Scientist: The target is a DUF1127 domain-containing protein from Rhodobacterales, possibly just one domain of it, and the binder is a nanobody.

The target sequence is: MAAAHQISAVSVASPAGILDALMVKFTRYRMYRKTVSELSALSGHDLADLGLHRSEIQRVAYQAAYENN

The starting nanobody is: QVQLVESGGGMVQPGGSLRLSCAASGFTDIVLAMSWVRRAPGKGPEWVSVIYANGGSTSYADSVEGRFTISRDNAKNTLYLQMNSLKPEDTALYYCARLSLSPDLRLRKYWGQGTQVTVSS

Here is the predicted structure of the unmutated complex.
Amino acid sequence: MAAAHQISAVSVASPAGILDALMVKFTRYRMYRKTVSELSALSGHDLADLGLHRSEIQRVAYQAAYENN
Amino acid sequence: QVQLVESGGGMVQPGGSLRLSCAASGFTDIVLAMSWVRRAPGKGPEWVSVIYANGGSTSYADSVEGRFTISRDNAKNTLYLQMNSLKPEDTALYYCARLSLSPDLRLRKYWGQGTQVTVSS
Repeated sequence: MAAAHQISAVSVASPAGILDALMVKFTRYRMYRKTVSELSALSGHDLADLGLHRSEIQRVAYQAAYENN
Repeated sequence: QVQLVESGGGMVQPGGSLRLSCAASGFTDIVLAMSWVRRAPGKGPEWVSVIYANGGSTSYADSVEGRFTISRDNAKNTLYLQMNSLKPEDTALYYCARLSLSPDLRLRKYWGQGTQVTVSS
């Protein structure tokens, strides 16, 4: 009985834990997409002021969404 | 009431060194990049250096590469510019700039008021 109970608890990830992991993944993707959109709307003057090239927009957006600051 | 405050400027002889600081306060955003920009007397703004949010990637204008080093202390929320081998042409008002993402995921750009660096004999 105890082994079967432990096996059941170990063999099934909770539905809430699975949903939380999916929500984190979705939230990070939405942040990425929004950041790309915002950076793409910057003027050439704004980019030059910061030393940022348009080729770096995707890398910067990825860092913001997926890499902890 | 967000603030960027530069400090560390002053007068120095050619060949000398200075360290500029830019303290950020009141921000609740995600920093994407921070830059140093300078304005020499009678000239327009000139980008000097950028550091990206993760602290690992940096870039410099050709005129300062090898002499200046940009860095961040994330715990103190402070940007630095170490300036070595200073030349008279480095004389300028130095500003820090912050590009960030607000909690509602909108870009914001902020500037400090600047700190004066004067290099002369």

Where do they meet?

Colleague: At a largely helical site, where the target's hydrophobic M31, L39, L42, L50 and V60 lie among charged residues such as K34, E38, D46 and E56. Numbering is sequential along each chain, with no antibody scheme. All structures and binding outcomes here are computed predictions, not experimental measurements.

Scientist: What does R106Y do in the binder's CDR3?

Colleague: Predicted binding stays about the same. Arginine only grazes target E38, and tyrosine is similarly marginal against K34 and E38. The starting design remains the current lead.

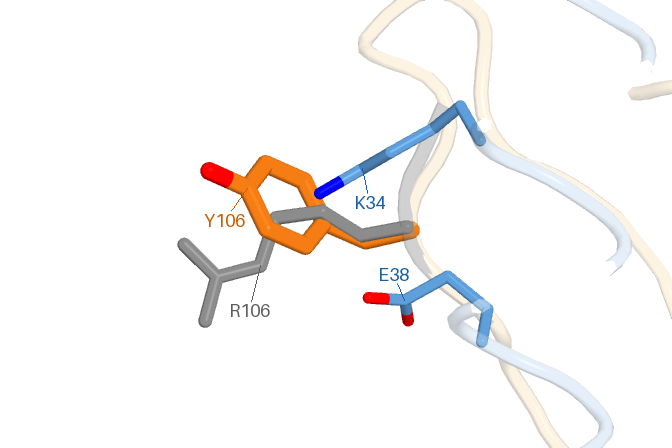
R106Y near target K34 and E38, with the old side chain gray, the new one orange and target residues blue. Throughout, dashed lines are the polar contacts of just the one model drawn; a bond that most other predictions lack is treated as absent in the text.

Scientist: And L32R, in CDR1?

Colleague: That is predicted to weaken binding greatly. Leucine rests against target V60, whereas the arginine candidate cannot be placed with confidence. A long, charged side chain probably suits this hydrophobic spot poorly.

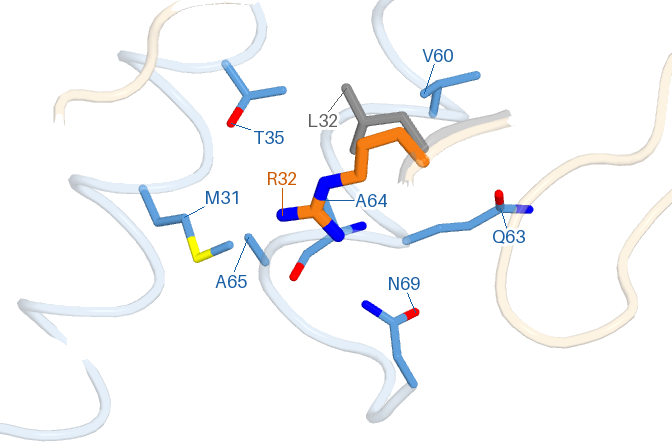
L32R laid onto the earlier design's pose, near target M31, T35 and V60.

Scientist: What about K109I, in CDR3?

Colleague: It is predicted to strengthen binding, and becomes the current lead. Lysine forms a salt bridge with target D46 and touches L50; isoleucine keeps only the L50 contact. Hydrophobic packing may be worth more here than a charge pair that competes with water.

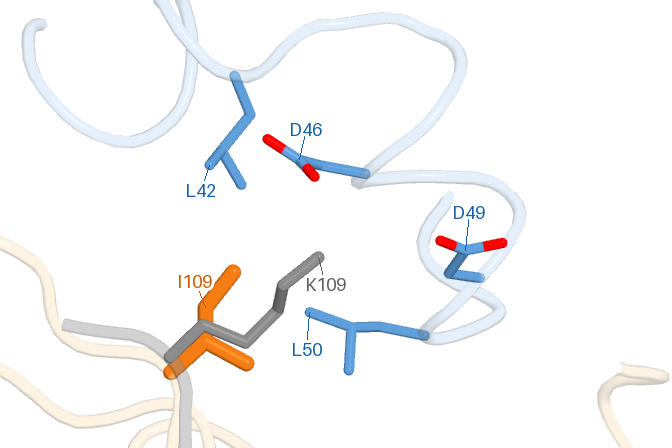
K109I beside target D46 and L50.

Scientist: How does Y52L fare in CDR2?

Colleague: There is little predicted change, so tyrosine stays. Its ring lies against target L52, E56 and V60, while leucine meets V60 and Q63. Either seems to cover this patch adequately.

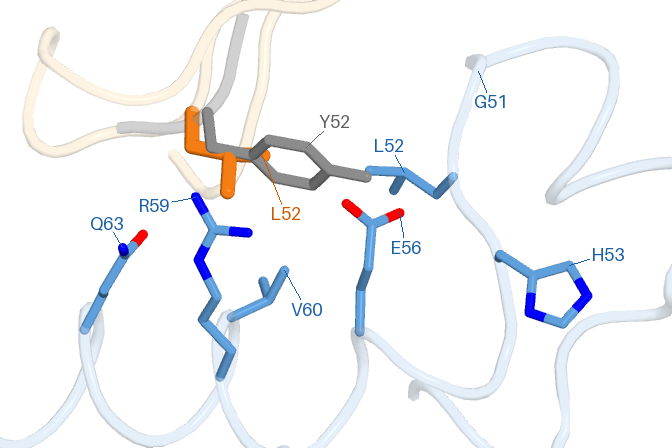
Y52L among target L52, E56, V60 and Q63.

Scientist: What happens with I30S, in CDR1?

Colleague: Binding is predicted to diminish. Isoleucine contacts target M31, but serine merely brushes N69. Elsewhere, binder Y52 gains a hydrogen bond to target E56, and binder W111 loses contact with target L50. The lost packing apparently outweighs the new bond.

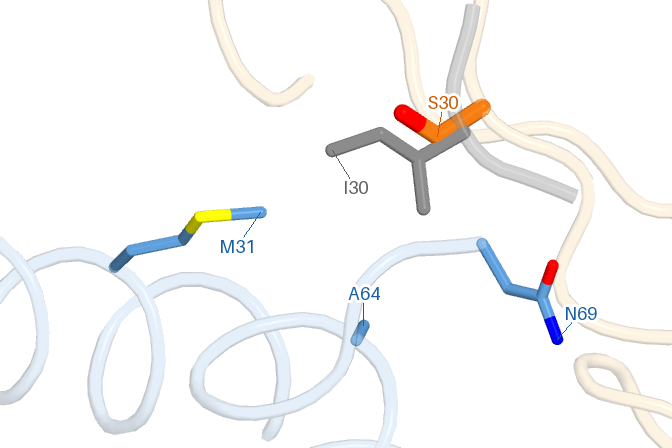
I30S with target M31, A64 and N69.

Scientist: Back in CDR2, what about Y52E?

Colleague: This candidate is predicted to weaken binding. Glutamate forms a salt bridge with target R59, but sits near the negative E56 and gives up the ring's packing. Repulsion and lost hydrophobic cover could both contribute.

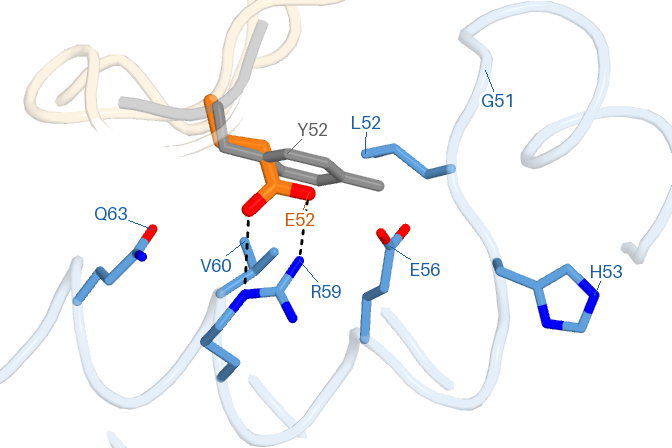
Y52E near target E56, R59 and V60.

Scientist: And L107A, in CDR3?

Colleague: It is predicted to boost binding, and joins K109I in the current lead. Alanine keeps the backbone hydrogen bond and packing with target E38, but loses L39 and L42. Binder L32 and L99 now reach target L39, and binder N54 hydrogen-bonds to the backbone of target Q63. Meanwhile, binder I30 and Y52 stop packing against target M31 and E56, respectively. The smaller residue may let the interface settle differently.

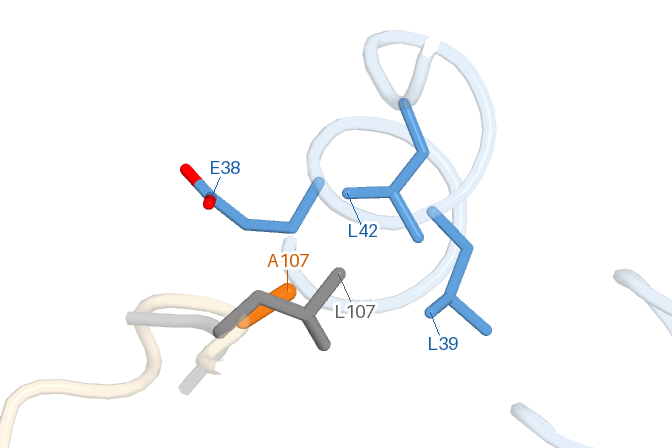
L107A beside target E38, L39 and L42.

Scientist: What does L105M do in the same loop?

Colleague: It leaves predicted binding essentially level and is not kept. Both side chains lie against target M31 and K34. Binder I30 regains target M31, binder L32 trades target V60 for T35, and binder N54 loses target Q63, shifts that may cancel out.

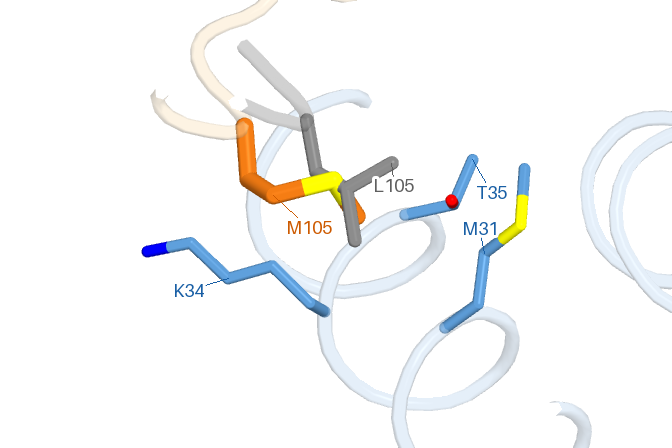
L105M with target M31, K34 and T35.

Scientist: And its neighbor, with R106W?

Colleague: That substitution is predicted to diminish binding. Arginine and tryptophan both press against target E38, so the contacts alone do not explain the difference.

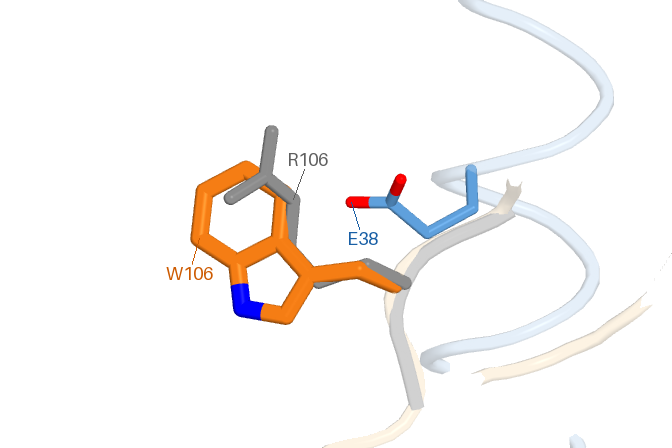
R106W beside target E38.

Scientist: How about L32T, in CDR1?

Colleague: Binding is predicted to weaken sharply. Leucine now spans target L39 and V60, and the threonine candidate has no reliable placement. As with arginine, the likely problem is losing a well-fitted hydrophobic side chain.

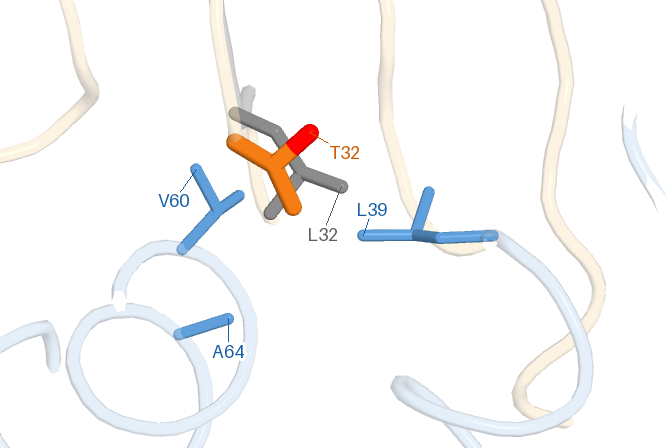
L32T with target L39, V60 and A64.

Scientist: What of S35V, also in CDR1?

Colleague: It is predicted to diminish binding greatly. Serine touches target L50 and hydrogen-bonds to its backbone. Valine preserves the touch but has no hydroxyl for the bond, which suggests that this small polar contact matters, though added bulk could also hurt.

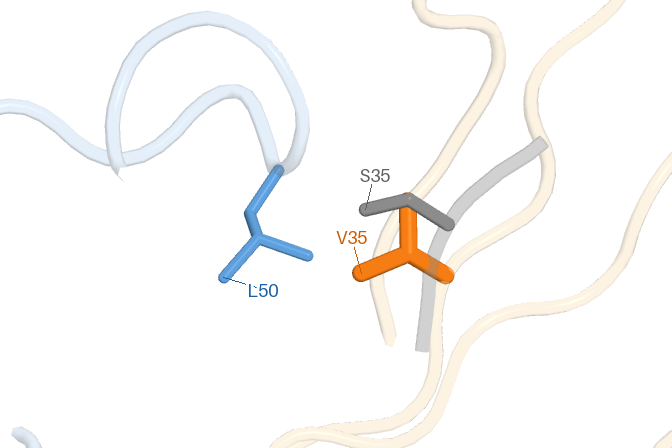
S35V beside target L50.

Scientist: What does L105G do in CDR3?

Colleague: Glycine is predicted to weaken binding. Leucine's packing against target M31 and K34 gives way to glancing contact with K34 and E38. Binder I109 gains target L42, but that apparently cannot replace the missing side chain, and glycine may also loosen the loop.

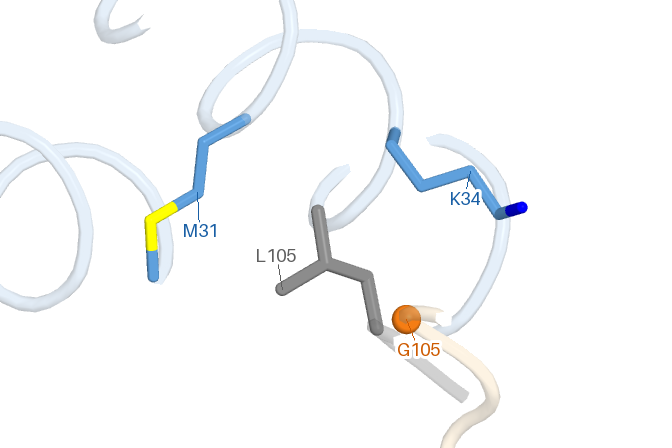
L105G near target M31 and K34.

Scientist: And R106K, next to it?

Colleague: Predicted binding hardly moves, and arginine stays. Lysine retains the positive charge but only skims target E38, so arginine's closer packing seems to add little.

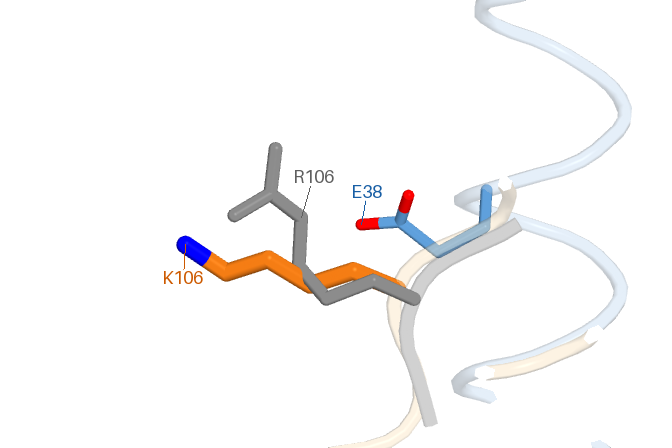
R106K beside target E38.

Scientist: What happens with A33L, in CDR1?

Colleague: This candidate is predicted to strengthen binding and becomes the current lead. Alanine has no consistent target contact, while leucine reaches target L50 and L52, plausibly filling unused hydrophobic space. Binder L99 also gains target L42, although binder Y52 loses target L52.

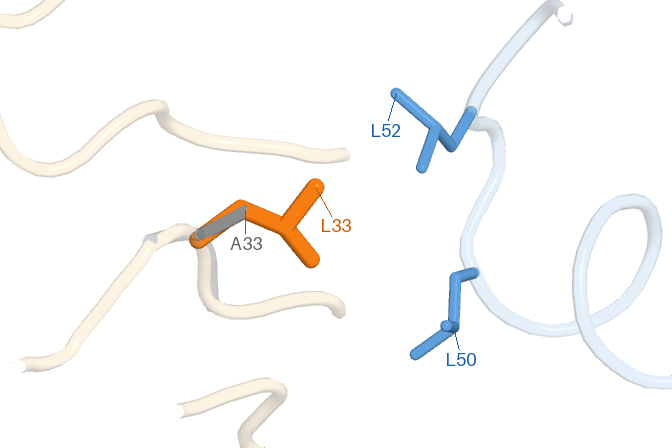
A33L with target L50 and L52.

Scientist: How does R106K fare on that background?

Colleague: Again the prediction is about even, so the current lead stands. Arginine now forms a salt bridge with target E38 while lying near the positive K34. Lysine keeps that like-charge neighbor without the bridge, suggesting the bridge contributes little.

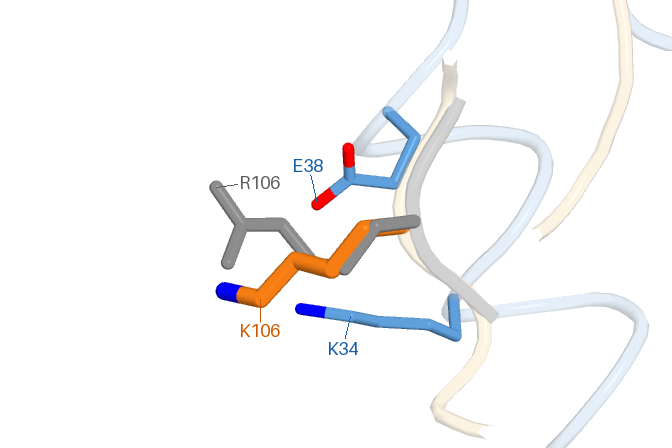
R106K near target K34 and E38.

Scientist: What about L99W, in CDR3?

Colleague: It is predicted to weaken binding severely. Leucine nestles among target L39, L42 and L50, and with tryptophan no dependable arrangement emerges. The large rings are probably too bulky for that space, despite being hydrophobic.

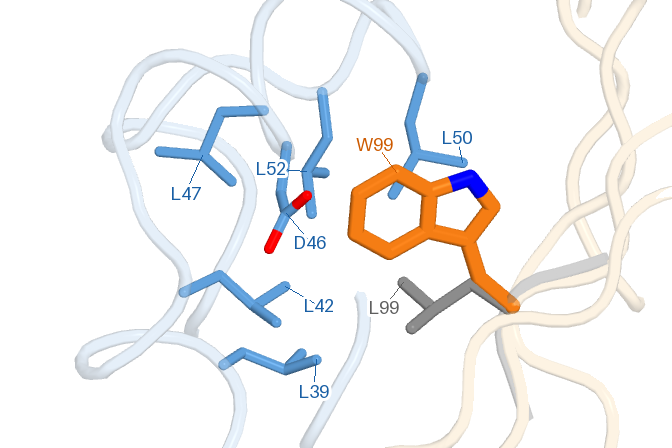
L99W laid onto the earlier design's pose, among target L39, L42 and L50.

Scientist: And L105F, further along that loop?

Colleague: Predicted binding is much the same, and leucine is retained. Phenylalanine covers target M31 and K34 just as leucine and methionine do, so this position seems to accept several hydrophobic shapes.

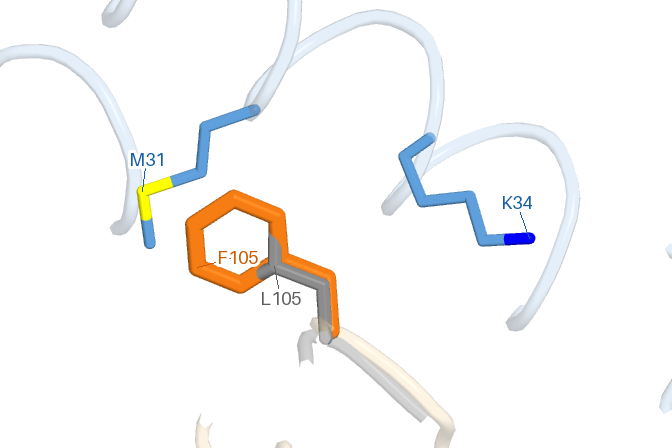
L105F beside target M31 and K34.

Scientist: Which candidate comes out best overall?

Colleague: The one carrying A33L+L107A+K109I. Together these substitutions are predicted to strengthen binding greatly over the start, and the interface is modelled with confidence.

Its sequence is: QVQLVESGGGMVQPGGSLRLSCAASGFTDIVLLMSWVRRAPGKGPEWVSVIYANGGSTSYADSVEGRFTISRDNAKNTLYLQMNSLKPEDTALYYCARLSLSPDLRARIYWGQGTQVTVSS

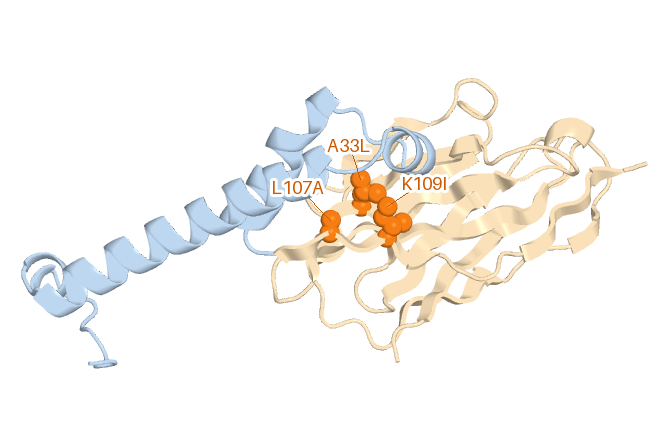
The final complex, with the target pale blue, the binder pale orange and side chains that differ from the start as orange spheres.

Scientist: So what does this target want from a binder?

Colleague: The predictions favor moderately sized aliphatic side chains over the target's L39, L42, L50, L52 and V60, supplied by binder L32, L33, L99 and I109. Hydrogen bonds to the backbone of target L50 accompany that packing, from binder S35 and framework W47, although no candidate varies W47. At binder position 107 they favor alanine over leucine, with the backbone still bonding to target E38.

Elsewhere on the binder, they favor a sizeable hydrophobic residue at 105 and tyrosine or leucine at 52. Isoleucine beats serine at 30, though its contact is absent from the final interface. Position 106 accepts arginine or lysine, and tyrosine on the starting background.

The predictions argue most strongly against arginine or threonine at 32, valine at 35 and tryptophan at 99, and also against glutamate at 52, glycine at 105 and tryptophan at 106. Overall, they favor fitted hydrophobic packing and preserved backbone hydrogen bonds over salt bridges or sheer bulk.